# Designing a minibinder against a GreA/GreB domain protein

The starting design is an 85-residue helical minibinder. Its target is a transcription elongation factor GreA/GreB C-terminal domain-containing protein from Cytophagales. All structures and binding effects described here are computed predictions, not measurements.

Target sequence: MDTTAIDKALIAIIEKRQQLNALTYEDESYDDIEDELHELEDDFIDEYGETLEDLLGDVHEEYKVDTEVLSPLSYIAQEYVDTGANELGKQFDCNHGQGVPVEVDELESKPTRLVIIPNPLRVILNVDSKNRKIVWQNEA

Starting design: NEELYREIFEEFIKNQAYALYEFKSEEVIIKLFKLYLKASLIYYGIEVSSEEAEELYYELKEEYWERNPEERERFEKRRRYRLRR

The predicted pose of the binder on its target:
Amino acid sequence: MDTTAIDKALIAIIEKRQQLNALTYEDESYDDIEDELHELEDDFIDEYGETLEDLLGDVHEEYKVDTEVLSPLSYIAQEYVDTGANELGKQFDCNHGQGVPVEVDELESKPTRLVIIPNPLRVILNVDSKNRKIVWQNEA
Amino acid sequence: NEELYREIFEEFIKNQAYALYEFKSEEVIIKLFKLYLKASLIYYGIEVSSEEAEELYYELKEEYWERNPEERERFEKRRRYRLRR
Repeated sequence: MDTTAIDKALIAIIEKRQQLNALTYEDESYDDIEDELHELEDDFIDEYGETLEDLLGDVHEEYKVDTEVLSPLSYIAQEYVDTGANELGKQFDCNHGQGVPVEVDELESKPTRLVIIPNPLRVILNVDSKNRKIVWQNEA
Repeated sequence: NEELYREIFEEFIKNQAYALYEFKSEEVIIKLFKLYLKASLIYYGIEVSSEEAEELYYELKEEYWERNPEERERFEKRRRYRLRR
């Protein structure tokens, strides 16, 4: 799958969230930046929501995740670590604490979370504080 | 453990804030908090029952939003915006 457009859209959302998080409510631009973020998120769901819901559904099924498939926006980390850049934009990683908590049958005694990371597009299952598993990735 | 629970709830709200705008029912939010709490407490060797976790959710939520009324207003505004879709 060519994920160039999805990667660019997610990078833009992540950067806008970072921009918004660096502001306080007293900043004159806060509401405008928030509106821009809402628009980016709306466009992302309108354009790519079904594709990513299907992808996440396949991940949930393959890895026996018992929790419901959520909106793709739910899997975006609160904090990403910048790891570089390419022609598409910034590149990211995140720590084991990031992601949406999920329940996996075979791992019921272990805290697990799912997170989506763009550029390259990938879905990561963070298992406890020690293990990470790439449960889906675009071909590099 | 009360201070630990407060820290975990604060992290839950901050780490999941954008995801929480998508949920239509508090029941789903509580389920997510229970999983988040379980995941957070394992490193301290602490277990809580599902019933205790739900009671903690309501207590911590009330306390957090009383301390952070402007954040509550913005969270609820964003949530109403997302739920209109």

The binder meets the target with three helices. Helix 1 rests Y18, A19 and E22 against target R17, S74 and S71, respectively. Helix 2 lies along the target loop around P101, which binder L32, L35 and Y36 all touch. Helix 4 and the tail face an acidic surface, pairing arginines with target D31, E34, D42 and D46.

Each mutant is built on and compared with the current lead, the best design so far.

## 1. F23W and R74W

With F23W and R74W, predicted binding is reduced. Binder R74 packs against target Y25 and Y30 and forms salt bridges with D31 and E34; tryptophan trades these for packing and a hydrogen bond at target H38. Binder W23 loses the loop's contact with target L70, and the pose shifts. Lost charge pairing plausibly contributes. The starting design remains the lead.

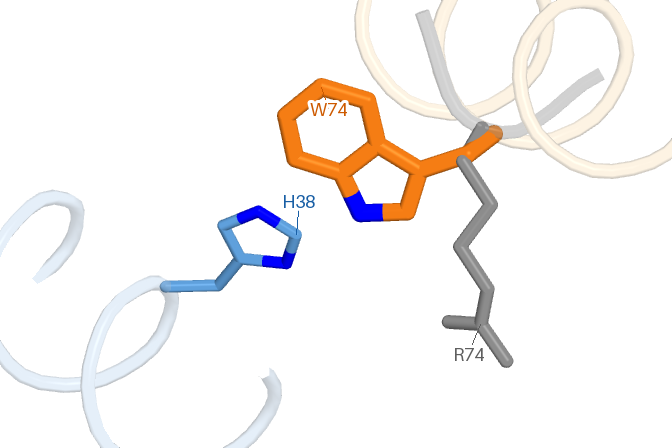
R74W near target H38, with the old binder laid onto the new pose; the old side chain is gray, the new one orange and target residues blue. Only one of the repeated predictions is pictured each time, with dashes for its possible hydrogen bonds; the text follows the consensus of the predictions, so the two can differ.

## 2. N15H and R82E

N15H with R82E leaves predicted binding essentially unchanged. In helix 1, histidine settles against target Q78 and G99, where asparagine offers little. In helix 4, glutamate replaces a salt bridge to target D42 with a like charge. A packing gain may offset an electrostatic cost. Neither change is kept.

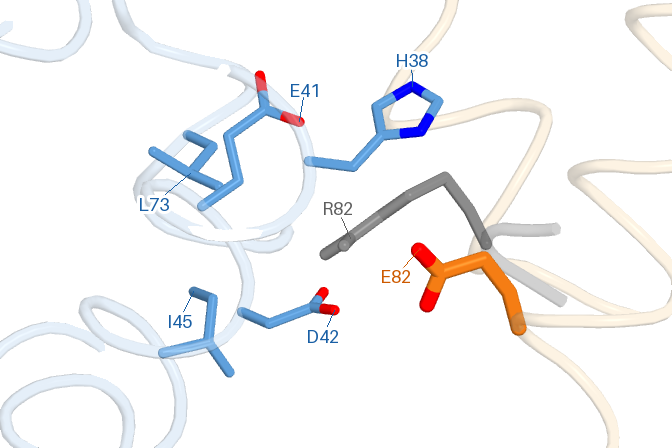
R82E among target H38, E41, D42, I45 and L73.

## 3. R78Y and R82M

For R78Y with R82M, both in helix 4, predicted binding is about unchanged. Binder R78 hydrogen-bonds to target Y30 and pairs with E34, whereas the tyrosine here leans on target H38. Methionine only grazes target D42, losing that salt bridge. New contacts, including binder K24 with target E68, may compensate. The current lead stays.

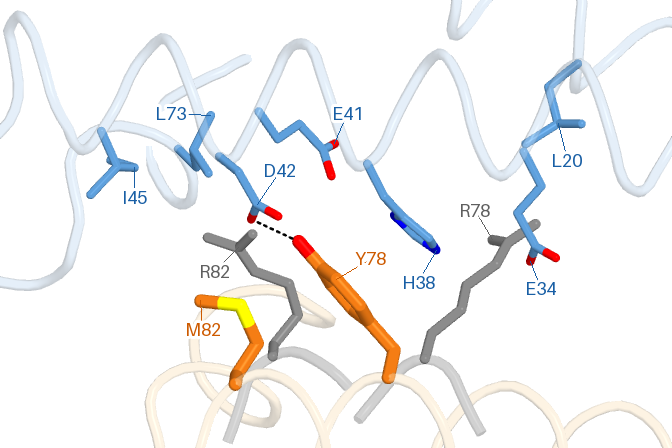
R78Y and R82M with target residues including E34, H38, E41 and D42.

## 4. A39Q and I42V

A39Q and I42V, in helix 2, greatly improve predicted binding. Alanine simply touches target P111. Glutamine keeps that contact, packs against target K110, and hydrogen-bonds to target R113 and the backbone of V102 and K110. An amide both donates and accepts hydrogen bonds, which suits exposed loop backbone. Valine touches target S109 as isoleucine does, so the new bonds are a likely explanation, though neither change is tested alone. This mutant becomes the current lead.

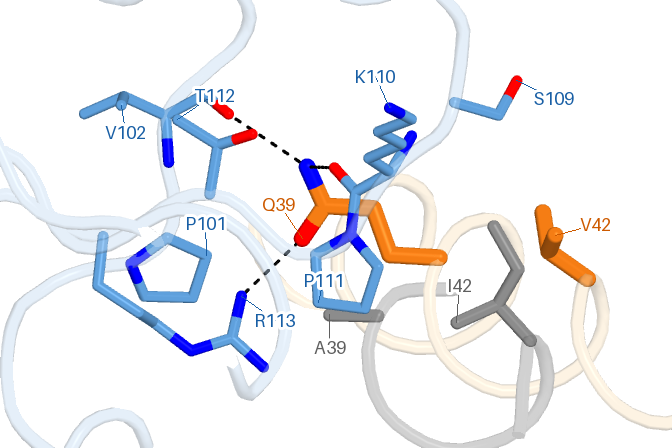
A39Q and I42V beside target P101, V102 and S109 through R113.

## 5. K77E

Predicted binding is reduced by K77E. The helix 4 lysine forms salt bridges with target D31 and E34, while glutamate puts a negative charge close to E34. This single change suggests that the acidic patch favors a positive partner, and the lysine stays.

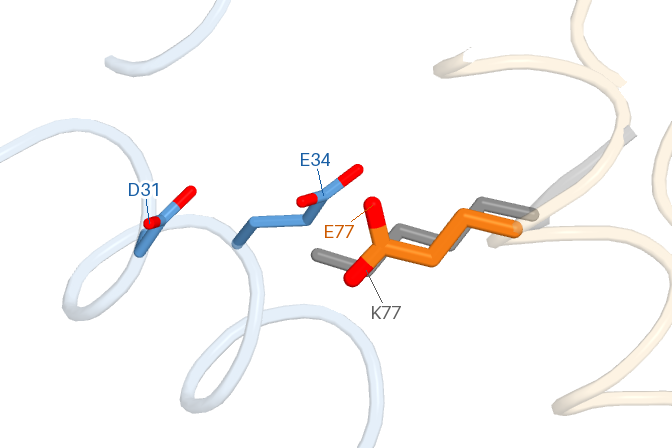
K77E opposite target D31 and E34.

## 6. L35Y and R78T

Combining L35Y with R78T sharply reduces predicted binding. Binder L35 fits against target P101, V102 and E103; the bulkier tyrosine leaves P101 and V102 and reaches target T67. Binder Q39 also loses its bond to target R113. In helix 4, threonine touches target H38 but gives up arginine's bonds to Y30 and E34. Either site could be responsible, and both changes are dropped.

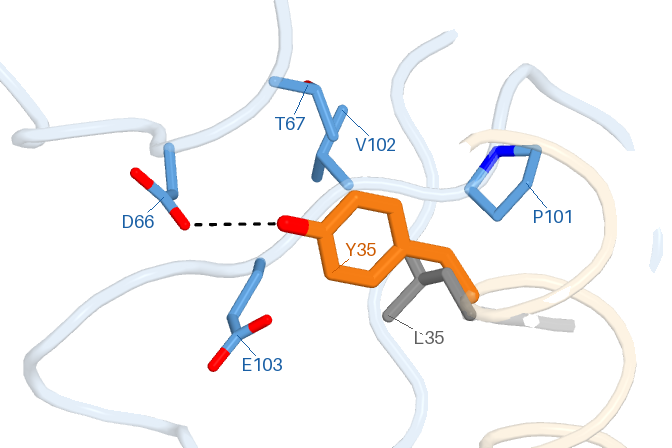
L35Y with target D66, T67, P101, V102 and E103.

## 7. R78Y

R78Y alone improves predicted binding. The ring lies against target E34, L37 and H38, and its hydroxyl hydrogen-bonds to target E41. This broad fit apparently outweighs arginine's bonds to target Y30 and E34. Binder R84 also gains a salt bridge to target D42, and binder V42 reaches target P111.

In mutant 3, with R82M and the original helix 2, the same tyrosine packs only against target H38, so context seems to matter. R78Y now joins the current lead.

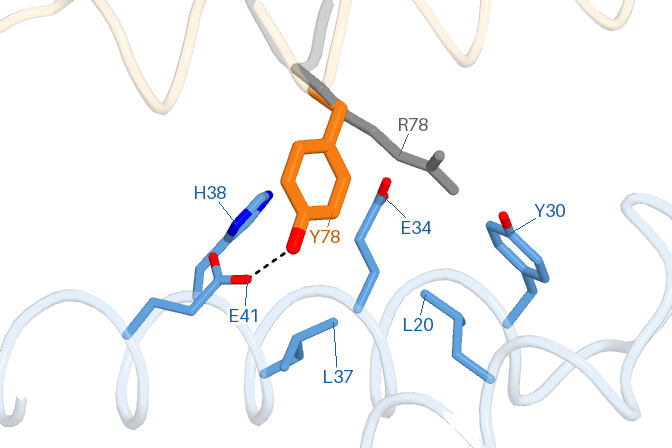
R78Y among target L20, Y30, E34, L37, H38 and E41.

## 8. I13Q and R80E

With I13Q and R80E, predicted binding is greatly reduced. Neither position, in helices 1 and 4 respectively, holds a stable target contact before or after, so direct contacts do not explain this. Binder Q39 loses a backbone bond to target T112, and binder K77 separates from target D31. Altered internal packing or added negative charge might act indirectly. The lead stands.

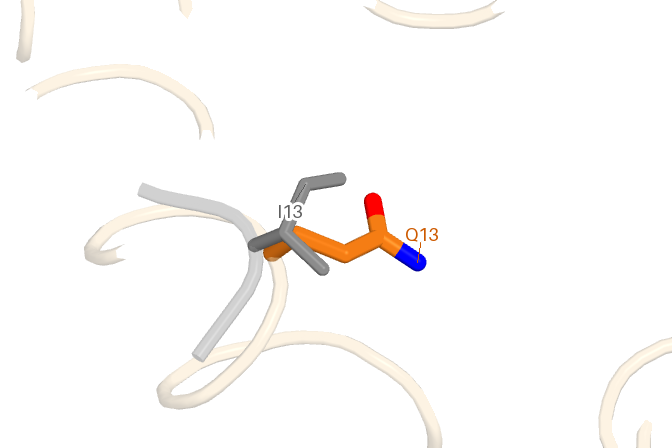
I13Q, with no target residue near enough to draw.

## 9. Q16M and Y43E

Q16M plus Y43E brings a large reduction in predicted binding. In helix 1, methionine packs against target V100 and P101 but cannot reproduce glutamine's hydrogen bond to the target G99 backbone. In helix 2, glutamate abandons the tyrosine's contact with target P111. Both changes may loosen the hold on the target loops, and neither is retained.

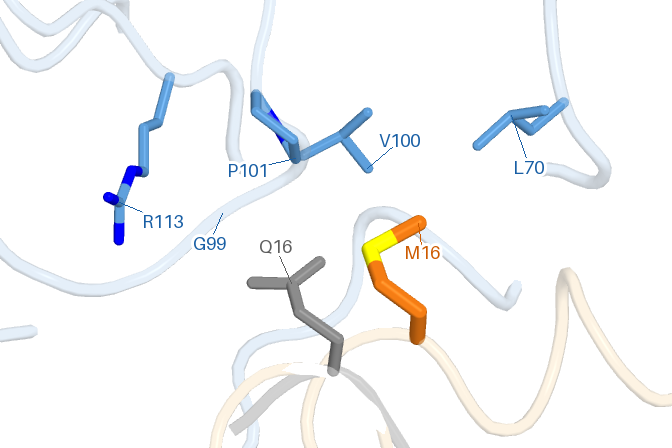
Q16M near target L70, G99, V100, P101 and R113.

## 10. A19H

A19H strongly reduces predicted binding. Histidine keeps this helix 1 position against target S74 and even adds a hydrogen bond. However, binder Q16 stops packing against target P101, and binder K77 loses target D31 and E34. The ring probably needs more room than the site offers, disturbing contacts elsewhere. Alanine stays.

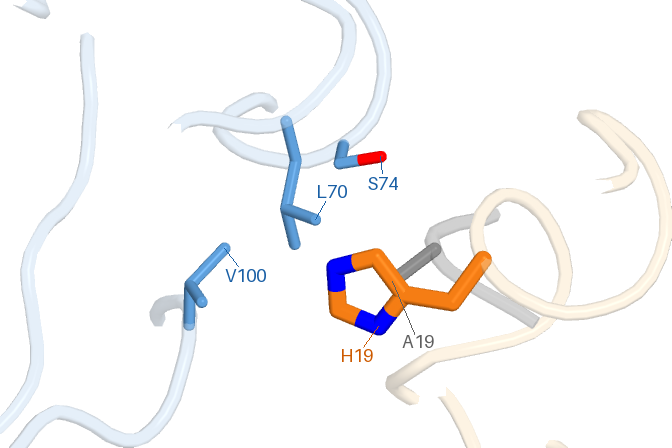
A19H beside target L70, S74 and V100.

## 11. K14Q and R84A

Predicted binding is much reduced with K14Q and R84A. Binder position 14 only brushes target Q78 with either side chain. Alanine in helix 4 removes a salt bridge to target D42, the more visible loss, although the pair cannot separate the effects. Both changes are discarded.

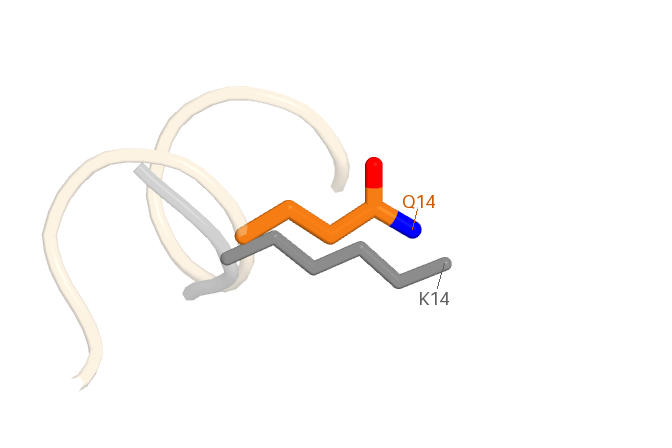
K14Q, with no target residue close enough to show.

## 12. K14H and N15T

K14H and N15T together reduce predicted binding. Both sit in helix 1 at the edge of the interface. Histidine skims target Q78 as lysine does, while threonine loses asparagine's faint contacts with target G97 through G99 and R113. Binder Y18 and E22 also slip from target Q78 and S71, suggesting a less snug helix. The current lead is retained.

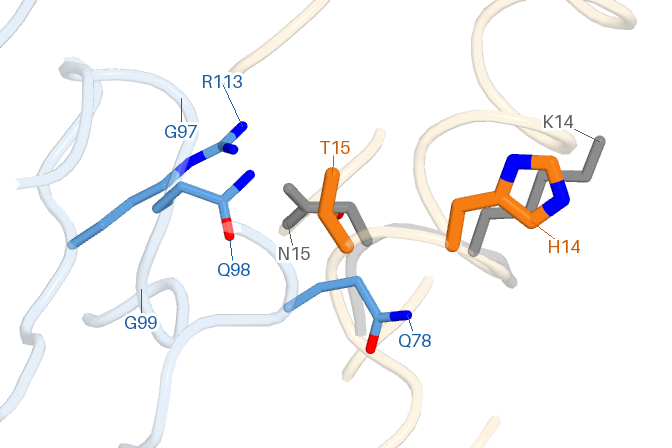
N15T and K14H with target Q78, G97, Q98, G99 and R113.

## 13. E70Q and K77L

For E70Q with K77L, predicted binding is greatly reduced. Binder position 70 still touches target Y25, but leucine makes no lasting contact where lysine pairs with target D31 and E34. Neighboring binder Y78 also loses target E34 and L37. As in mutant 5, removing the positive charge looks costly, and the mutant is set aside.

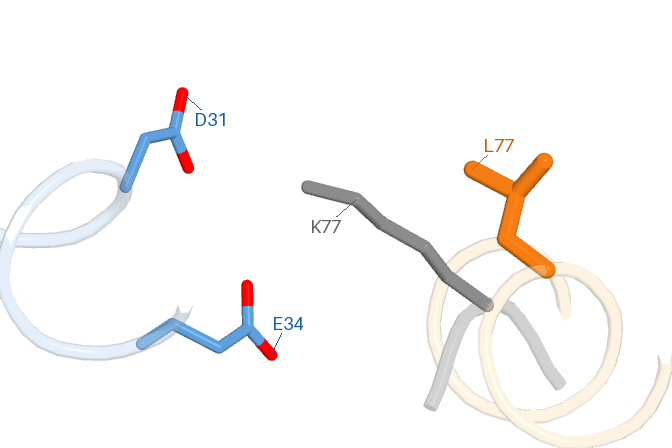
K77L facing target D31 and E34.

## 14. Y36F and Y81R

The pair Y36F and Y81R reduces predicted binding. Phenylalanine preserves the helix 2 packing against target P101 and R113. In helix 4, arginine still touches target H38 but exchanges tyrosine's packing and hydrogen bond at D42 for a salt bridge. Extra positive charge is evidently no guarantee of a gain, even on an acidic surface. Both tyrosines stay.

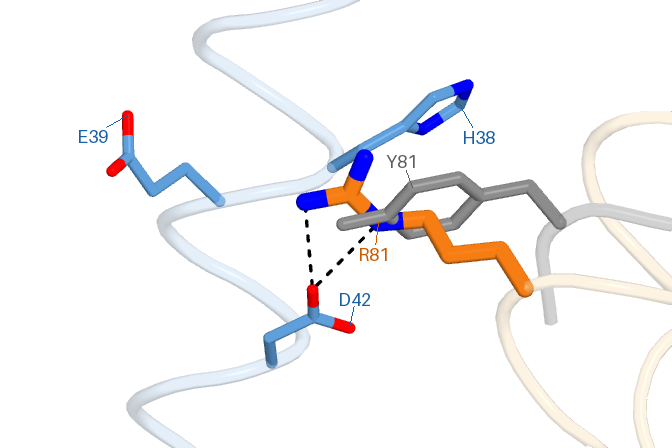
Y81R near target H38, E39 and D42.

## 15. E22Y and Y78T

With E22Y and Y78T, predicted binding is sharply reduced. Binder position 22 moves from target S71 to L73 and E41, hydrogen-bonding to the latter. Threonine retains only target H38, apparently too short to cover E34, L37 and E41 as tyrosine does. Both mutants containing T78 fare poorly, though neither isolates it. The lead stands.

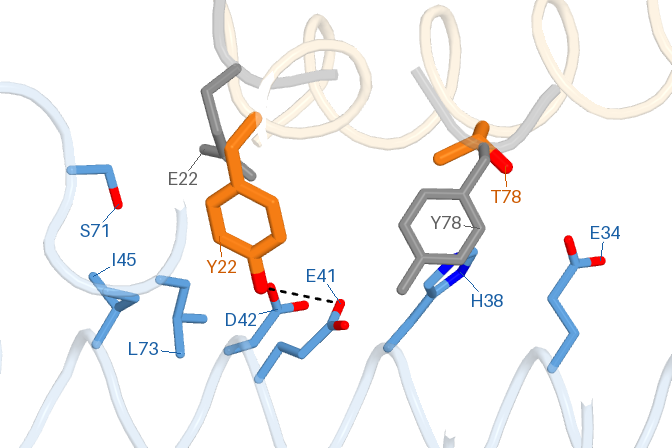
Y78T and E22Y with target residues including E34, H38, E41, S71 and L73.

## 16. K77N and R85Y

K77N with R85Y greatly reduces predicted binding. Asparagine hydrogen-bonds to target Y25 in place of the salt bridges to D31 and E34. At the binder's tail, tyrosine finds no stable partner, whereas arginine pairs with target D46. New hydrogen bonds seem not to repay the lost charge pairing, and neither change is carried forward.

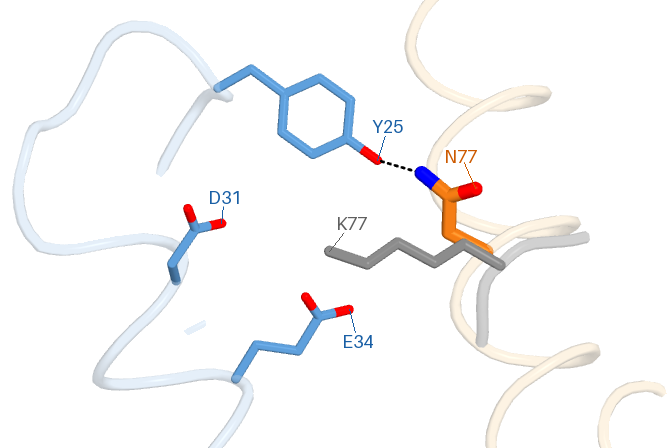
K77N beside target Y25, D31 and E34.

## 17. Y18R and Y78K

Predicted binding is strongly reduced by Y18R and Y78K. Binder Y18 rests against target R17 and Q78, but arginine holds neither, perhaps repelled by R17. Binder K78 pairs with target E34 and touches H38, yet misses L37 and E41. Flexible charged chains appear to be poor substitutes for these rings, so the tyrosines remain.

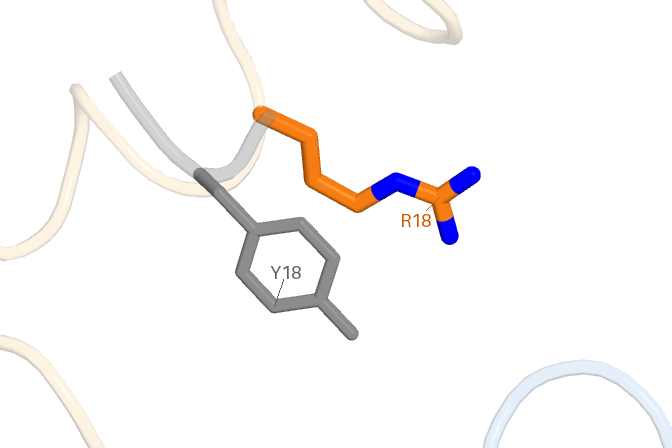
Y18R, with the old binder laid onto the new pose and no target residue close enough to draw.

## 18. F23I and V28K

F23I and V28K improve predicted binding. In helix 2, valine has no steady partner, while the longer lysine forms a salt bridge with target E68. Isoleucine gives up phenylalanine's contact with target L70. The new charge pair plausibly outweighs that loss, although the changes are only tested together. Both enter the current lead.

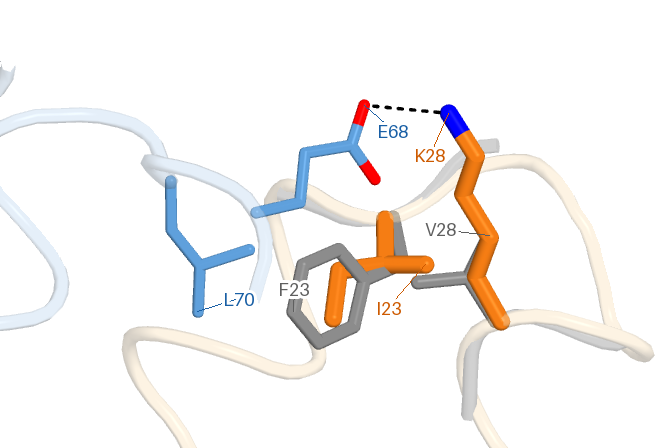
F23I and V28K with target E68 and L70.

## What this target wants from a binder

Mutant 18 is the best design overall. It carries F23I, V28K, A39Q, I42V and R78Y, and its predicted binding is greatly improved over the start.

Final design: NEELYREIFEEFIKNQAYALYEIKSEEKIIKLFKLYLKQSLVYYGIEVSSEEAEELYYELKEEYWERNPEERERFEKYRRYRLRR

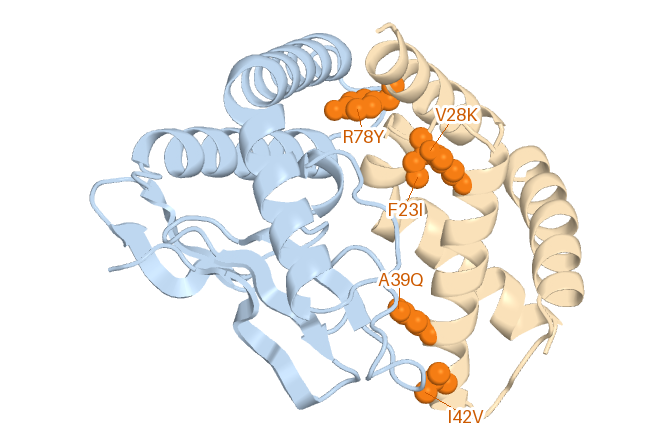
The final complex, with the target pale blue, the binder pale orange and side chains that differ from the start as orange spheres.

Along the target loops around P101 and P111, the predictions favor close packing combined with amides that reach the backbone. Binder L32, L35, Y36, V42 and Y43 supply the packing, and Q16 and Q39 the hydrogen bonds. In helix 1, they also favor a small residue at 19 and, less certainly, an aromatic ring at 18.

Against the target's acidic helix, the favored pattern mixes charge with rings. Binder R74, K77, R82, R84 and R85 form salt bridges, with the clearest evidence for K77, while position 82 appears more tolerant. Binder Y78 and Y81 pack around target H38 and hydrogen-bond to target E41 and D42. Elsewhere, binder K28 and K38 pair with target E68 and E103.

The predictions argue against removing the positive charge at binder position 77 or crowding position 19. Paired changes also caution against enlarging L35, replacing the tyrosines at 78 and 81, or assuming that residues outside the interface are free to change. A new contact is best judged together with the contacts it displaces.